# Minibinder variants against a phosphoribosyltransferase domain-containing protein

Our target is a phosphoribosyltransferase domain-containing protein: MEKLIYTWEQQIDDTNLICEKIEADGFKPDVIVGISRGGLIPGVMISHKLNIPFKPVHASTRDFPHWENYLPKSNDSKVLIVDDICDSGETFERLSNYIKDNINHDCDVRFSALWWNNECDFEPHYYTRDLAKDSEPVWIFFPHENWWEGSIS

Our starting minibinder is: HHNHEGETPEEVEERAEELLEKAEELIEEVEALPPDRRADVMILVVQQQMSNVREYRDDPKALKHIADIFEDAIEVLENHKAQLEAEQAEAAQ

Predicted complex (target, then binder):
């Protein structure tokens, strides 16, 4: 499996480009939702650059905090969900369905990722890089050396 | 791995306050080191979670969710601080 170093400079440039794509598209989210952990850094960066509120969520949580009181609120009509990689789109779909089914059926939910697996059926609205996970598998080394993923003792 | 199963609302609130104090101290410690742009971004992430904790103090379910993520953000900054300190120790040799 080929290894790819993804640098801080690349991530900063890519996140800036994502902001430009969002603005060019005319999409003005009411809230940025960052999927922990990979979406926290790009999500906060987008939030600060575009001056839009940020809320984190944990992808594996079955008991989302009271969405009506937390995020997104019932009157939020435009939501941007941010992650670092869109592999299958399962997390994006699950969270979007939750928001529409339980909070605001008419919500315009859009998705952003730094990397997109172009072999999956799900395509995020905004992304900067793509990979072919099955055909040309790559191990991406993110800027933080991934120490929070199991190397902390 | 942060295991907080069975926390009472009072235990969640206490943990969140402890994390706020830890985050404040950690940010001061990192800001005392030479400027680092990567650290600046991680501080923003931690500060955003501090704001979320303060906003949702009276909602134990939301607070538990936020506190778990806040703890993760603190660990990222702690690890980066340790890396910066190691780099400075090597540069001083």
């Amino acid at each position: 499996m080929e290894k790819l170093i993804y640098t801080w400079e690349q991530q900063i440039d890519d996140t800036n480009l994502i902001c430009e794509k969002i603005e060019a598209d005319g999409f003005k989210p009411d809230v940025i939702v960052g999927i922990s952990r990979g979406g926290l850094i790009p999500g906060v960066m987008i939030s600060h650059k575009l001056n839009i509120p940020f809320k984190p969520v944990h992808a594996s949580t079955r008991d989302f905090p009271h969405w009506e009181n937390y995020l997104p609120k019932s009157n939020d009509s435009k939501v941007l969900i941010v992650d670092d990689i869109c592999d299958s789109g399962e997390t994006f779909e699950r969270l979007s369905n939750y928001i529409k089914d339980n909070i605001n059926h008419d919500c315009d939910v859009r998705f952003s990722a730094l990397w997109w697996n172009n072999e999956c059926d799900f395509e995020p609205h905004y992304y900067t890089r793509d990979l072919a996970k099955d055909s040309e598998p790559v191990w991406i080394f993110f800027p933080h050396e991934n120490w929070w993923e199991g190397s902390i003792s | 791995h942060h295991n907080h199963e069975g926390e009472t609302p009072e235990e969640v609130e206490e943990r969140a306050e402890e994390l706020l104090e830890k985050a404040e101290e950690l940010i001061e410690e990192v800001e005392a080191l030479p400027p680092d742009r990567r650290a600046d971004v991680m501080i923003l992430v931690v500060q955003q979670q501090m704001s979320n904790v303060r906003e949702y103090r009276d909602d134990p379910k939301a607070l538990k969710h936020i506190a778990d993520i806040f703890e993760d953000a603190i660990e990222v900054l702690e690890n980066h601080k340790a890396q910066l300190e190691a780099e400075q120790a090597e540069a001083a040799q």

Every structure here, and every verdict on whether binding rises, falls or holds, is computed rather than measured.

Trial 1. If you make I66L in the binder's third helix, predicted binding goes up sharply. Isoleucine rests against target Y70, whereas leucine settles against target P56. Meanwhile, binder L44 picks up target V44, and binder V45 lets go of target L40. The old and new side chains are equal in size, so the benefit probably comes from shape. We carry I66L forward.

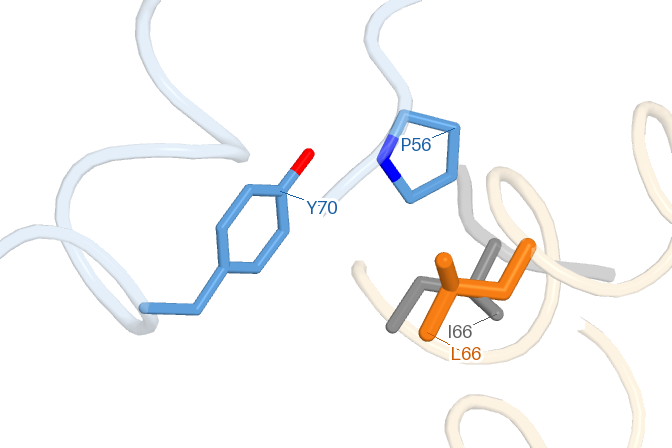
Here is I66L beside target P56 and Y70, with the old side chain gray, the new one orange and the target's residues blue. Only one of the repeated predictions is pictured each time, with dashes for its possible hydrogen bonds; a bond that most other predictions lack is treated as absent in the text.

Trial 2. The H65A variant is predicted to lose affinity relative to the best design so far. This third-helix histidine lies against target V57 and H58 and hydrogen-bonds to the latter's backbone. Alanine only grazes target H58 and Y70, and seems too short to fill the space. We keep the histidine.

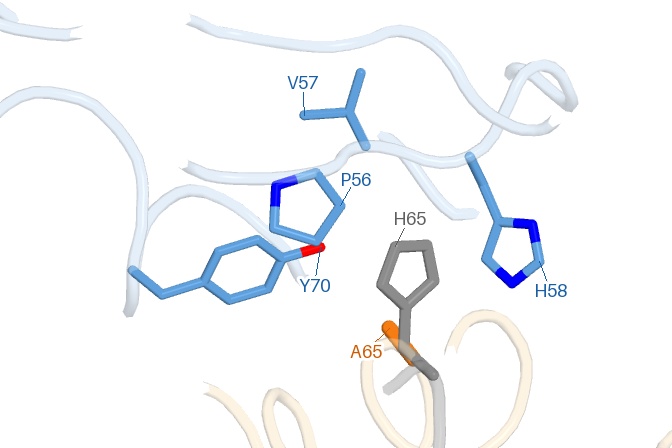
H65A is shown with target P56, V57, H58 and Y70.

Trial 3. With L44F in place, the target is expected to be engaged far worse. Leucine, on the second helix, meets target V44 and H48, and a rigid ring may be too bulky there. That remains a guess, because the variant cannot be placed reliably on the target. Leucine stays.

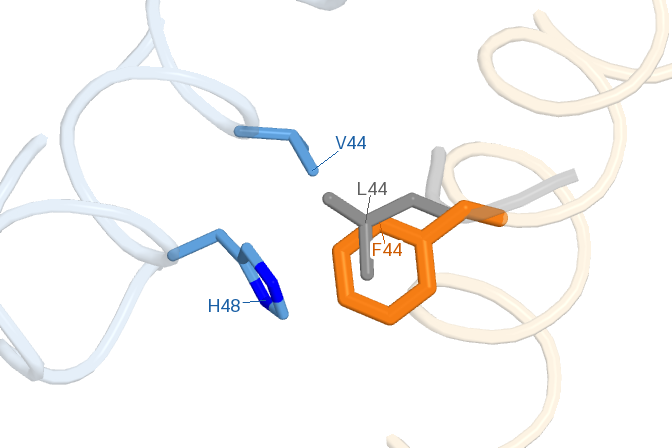
L44F is shown beside target V44 and H48.

Trial 4. Taken together, R37F and D59N appear to strongly disfavor binding in the prediction. Binder R37, on the second helix, only brushes target I12, while binder D59, in a loop, hydrogen-bonds to target N69. Each replacement removes a charge, but with no dependable arrangement to inspect and both made at once, we cannot divide the blame. We take neither.

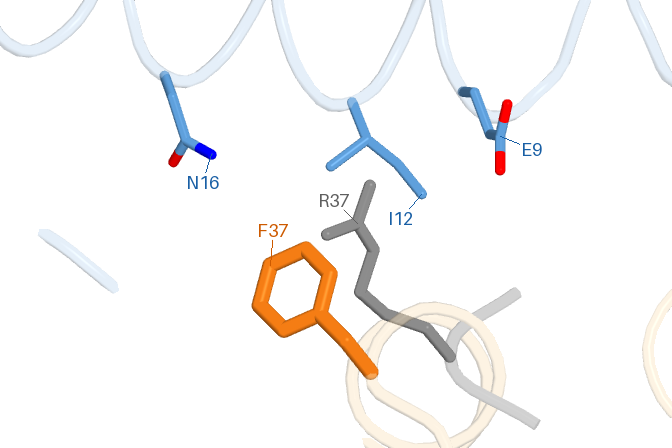
R37F appears with target E9, I12 and N16.

Trial 5. If you make L44E, computed binding goes down. Glutamate still touches target H48 but gives up leucine's contact with target V44, plausibly because a charged group is a poor partner for valine. A new salt bridge from binder E75 to target R37 does not rescue the variant, and we set it aside.

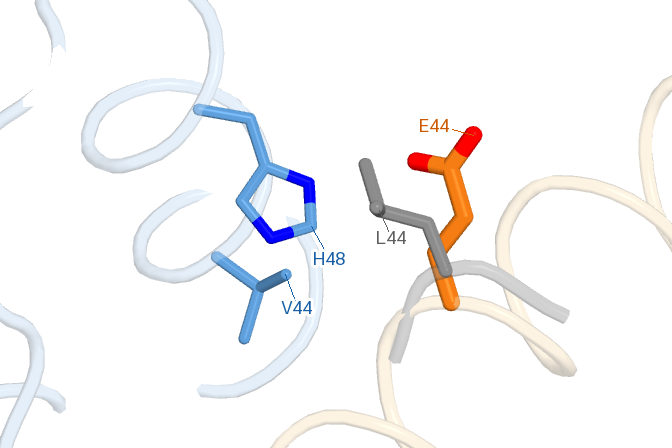
L44E is drawn next to target V44 and H48.

Trial 6. The variant with L44W and K61T is predicted to lose a great deal of affinity. Tryptophan keeps target H48 but, like glutamate, loses target V44. On the third helix, threonine sits against target H66, which lysine hardly reaches, while binder H65 loses target V57. The replacements are not separated here, but every trial at position 44 fits a preference for a medium-sized aliphatic side chain. We drop the pair.

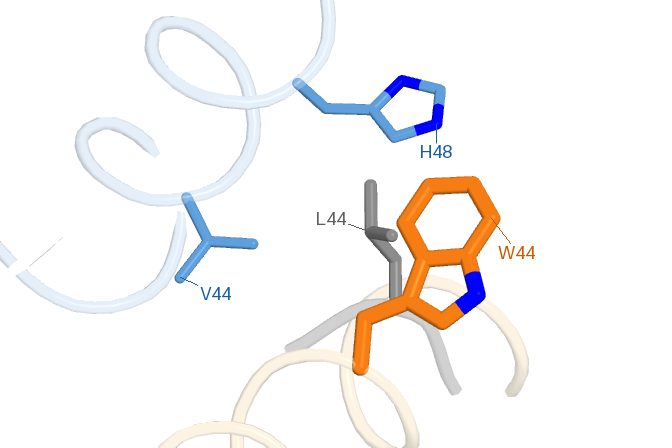
This view shows L44W with target V44 and H48.

Trial 7. With E55W and D72L in place, modelled engagement is far worse than for the best design so far. Binder E55, on the second helix, has no lasting contact beforehand, but binder D72, on the third, forms a salt bridge with target R37. Leucine cannot make that bridge, which may contribute, although no trustworthy complex emerges and either replacement could be responsible. Both acidic residues stay.

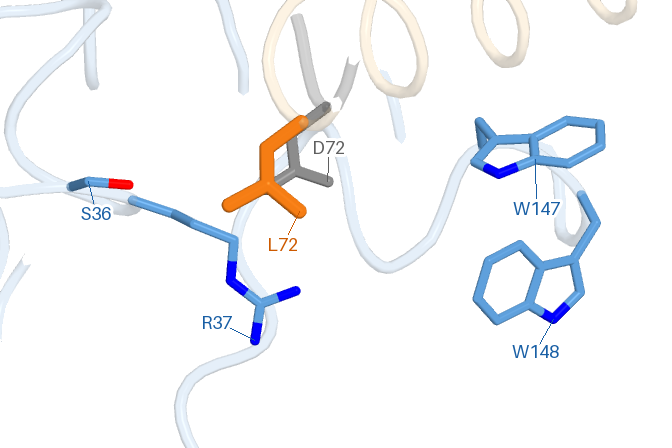
D72L is shown among target S36, R37, W147 and W148.

Trial 8. Taken as a pair, R38Y and A73F appear neutral for predicted binding. Tyrosine, on the second helix, keeps arginine's contact with target W8 and adds target H144. Phenylalanine, on the third, reaches target R37 and L40, where alanine has no regular partner. However, binder M42 trades target W8 for I41, and binder I69 loses target L40. Gains and losses may cancel, and we do not adopt the pair.

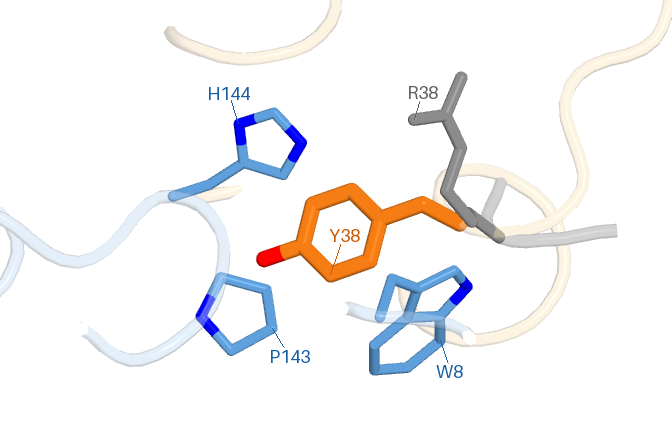
R38Y appears beside target W8, P143 and H144.

Trial 9. If you make E55K, predicted binding falls steeply. The glutamate has no steady partner in the best design so far, though it forms a salt bridge with target K55 in the starting complex. Lysine brings a positive charge close to that same target lysine, so repulsion is the likely cause, despite new contacts elsewhere. We keep the glutamate.

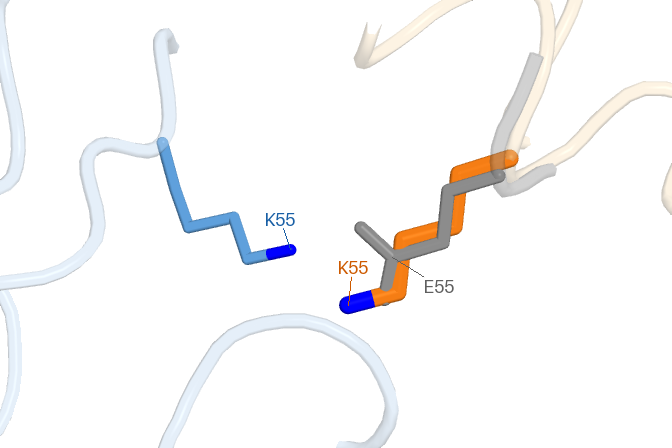
The binder's E55K is drawn with the target's K55.

Trial 10. The V45I variant is expected to lose affinity. Both side chains, on the second helix, touch target I41 and V44, so the local contacts do not explain the loss. Farther away, binder H65 moves its hydrogen bond from the backbone of target H58 to that of P56, hinting that the extra carbon nudges the fit. Valine stays.

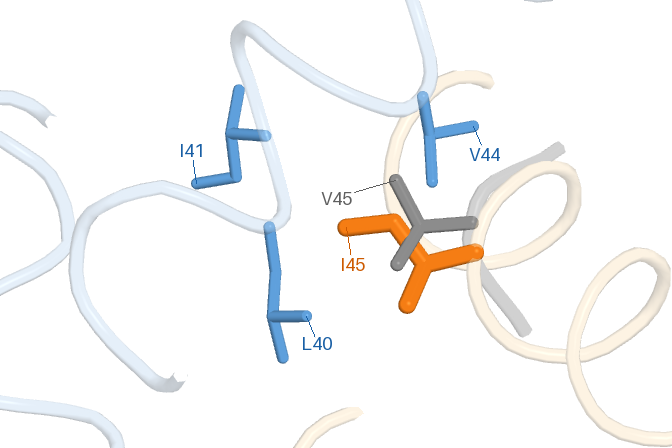
V45I is shown against target L40, I41 and V44.

Trial 11. With V76I in place, the target is predicted to be engaged better. Valine, on the third helix, makes no lasting contact, while isoleucine just reaches target L40 and I41. Binder V45 also regains target L40, binder D72 hydrogen-bonds to target S36, and binder E75 leans on target R37. The longer hydrophobic side chain may help this whole region settle. We carry V76I forward with I66L.

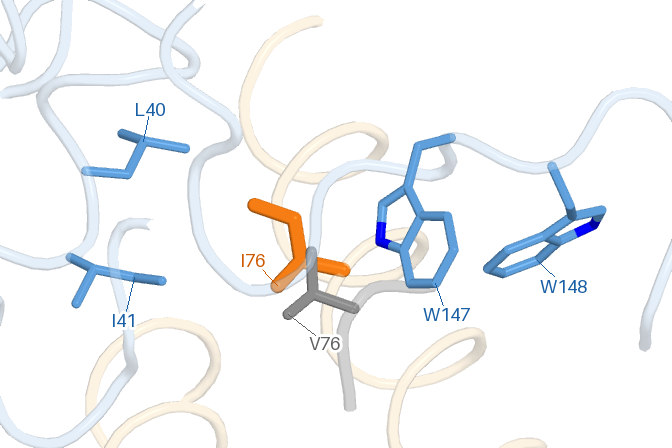
V76I appears with target L40, I41, W147 and W148.

Trial 12. Taken on its own, I69D appears to strongly disfavor modelled binding. This third-helix isoleucine nestles among target S36, L40, P56, V57 and H58. Aspartate hydrogen-bonds to target S36 and retains L40, but loses the rest. The binder shifts, and its D72 gives up contacts with target S36 and R37. Burying a charge in place of hydrophobic bulk is probably costly, and we keep isoleucine.

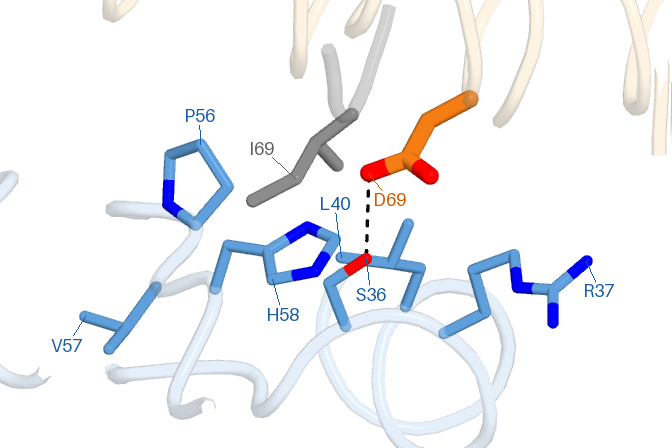
I69D is shown among target S36, R37, L40, P56, V57 and H58.

Trial 13. If you make H4D and V45I together, computed binding drops a long way. Binder position 4, in a loop, has no steady contact before or after. At position 45, isoleucine holds target I41 and V44 but loses L40. The direction agrees with trial 10, though the larger penalty could reflect either H4D or the background, which now includes V76I. Neither replacement is kept.

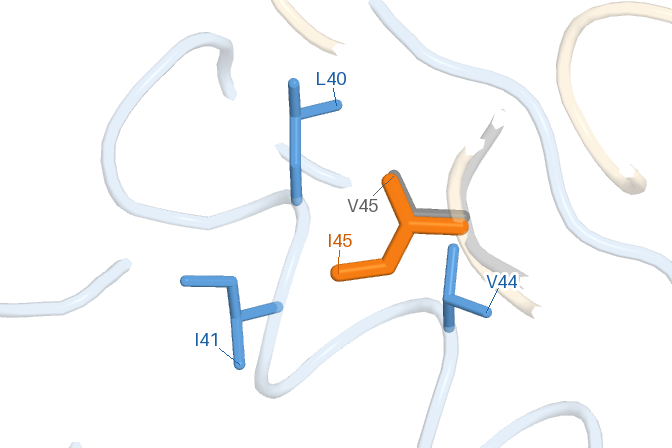
Here V45I is drawn beside target L40, I41 and V44.

Trial 14. The variant with H2Q and H65L is predicted to lose affinity. Binder position 2, in a loop, finds no regular partner either way. Binder H65 now lies against target V57, H58 and Y70, and leucine retains only H58. Alongside the alanine result, this suggests that the histidine ring suits the surface, although H2Q is not tested alone. We pass over both.

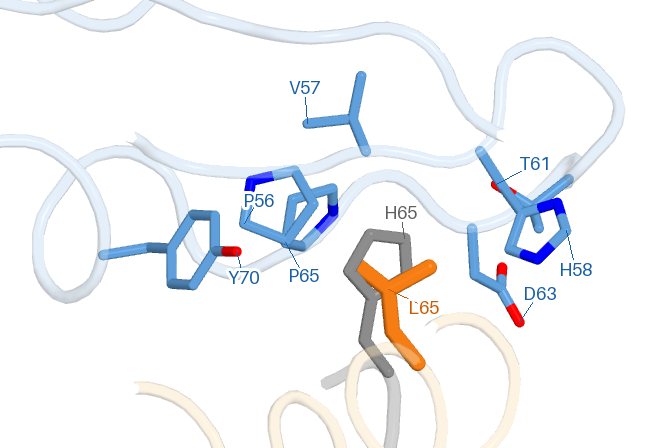
H65L appears with nearby target residues, including V57, H58 and Y70.

Trial 15. With H2Y in place, predicted engagement is about the same as for the best design so far. Neither histidine nor tyrosine holds on to the target from this loop, which probably explains the indifference, even though binder V45 and E75 lose touch with target L40 and R37, respectively. We stay with histidine.

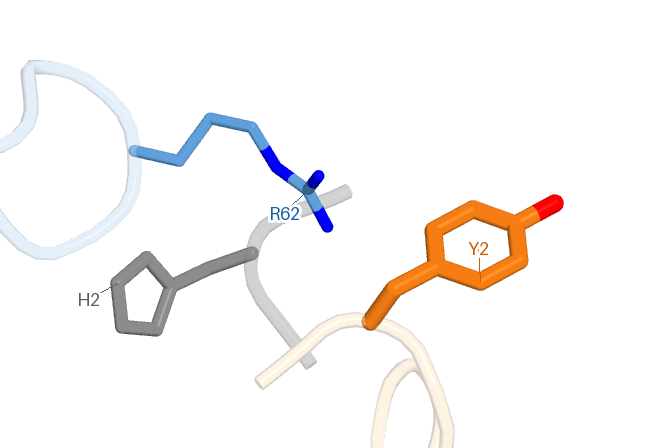
H2Y is shown with target R62, the old binder being laid onto the new pose.

Trial 16. By itself, I69N appears to disfavor computed binding. Asparagine hydrogen-bonds to target S36 and H58 and still touches P56, but isoleucine's contacts with target L40 and V57 disappear. The penalty is milder than with aspartate, perhaps because there is no charge to bury. Still, hydrogen bonds seem a poor exchange for hydrophobic packing here, and isoleucine stays.

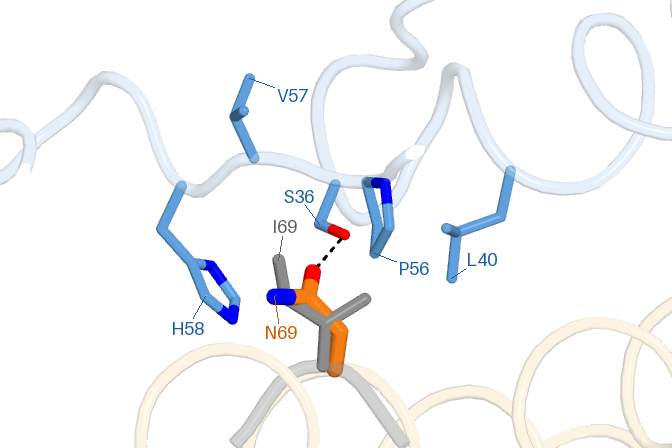
I69N is drawn among target S36, L40, P56, V57 and H58.

Trial 17. If you make R38G and M42L, both on the second helix, predicted binding goes up. Glycine all but gives up arginine's contact with target W8, while leucine keeps methionine's hold on that ring and adds target I41. Binder H80 now reaches target W8 too, and binder I76 meets target R37, although binder D72 loses its hydrogen bond to target S36. Packing around the tryptophan may improve, but we cannot credit either replacement alone. We carry both forward.

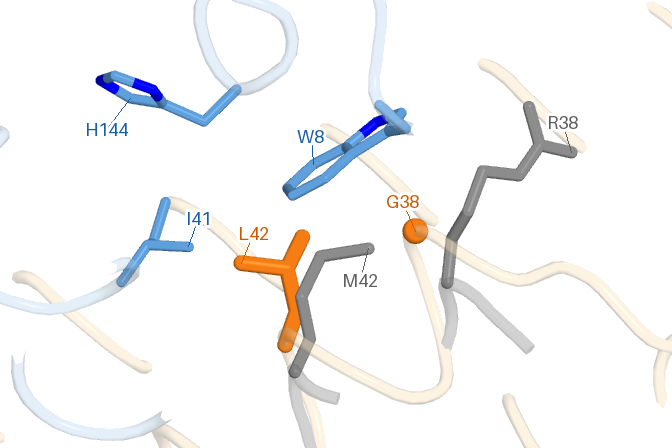
M42L and R38G are shown with target W8, I41 and H144.

The best design overall therefore carries R38G, M42L, I66L and V76I. It is predicted to bind far better than the start, and its interface is modelled with confidence.

Its sequence is: HHNHEGETPEEVEERAEELLEKAEELIEEVEALPPDRGADVLILVVQQQMSNVREYRDDPKALKHLADIFEDAIEILENHKAQLEAEQAEAAQ

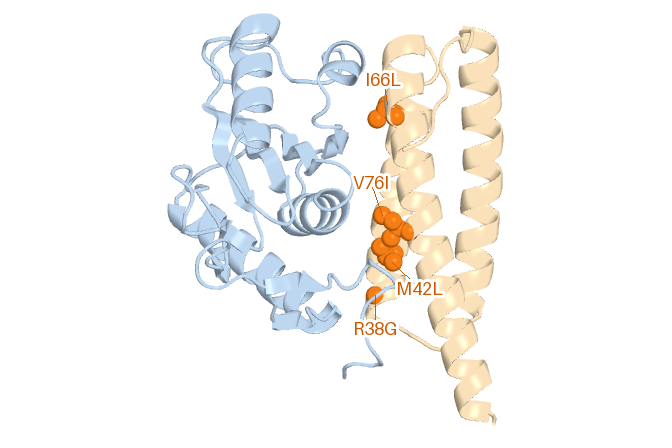
The whole final complex has the target in pale blue and the binder in pale orange, with side chains that differ from the start as orange spheres.

So what does this target want from a binder? The predictions favor closely fitted aliphatic side chains on the second and third helices. On the third, that means leucine at 66 against target P56 and Y70, isoleucine at 69 among target S36, L40 and P56 through H58, and isoleucine at 76 by target R37 and H144. On the second, it means leucine at 44 by target H48, valine at 45 on target I41 and V44, and leucine at 42, paired with glycine at 38, near target W8.

Around that core, the predictions favor histidine at 65 against target V57 and Y70, and glutamate at 55 opposite target K55. Aspartates at 59 and 72, facing target N69 and R37, look worth keeping, though that evidence comes from paired replacements. The predictions argue against an aromatic or acidic residue at 44, extra bulk at 45, a positive charge at 55, losing the ring at 65, and a polar or charged side chain at 69.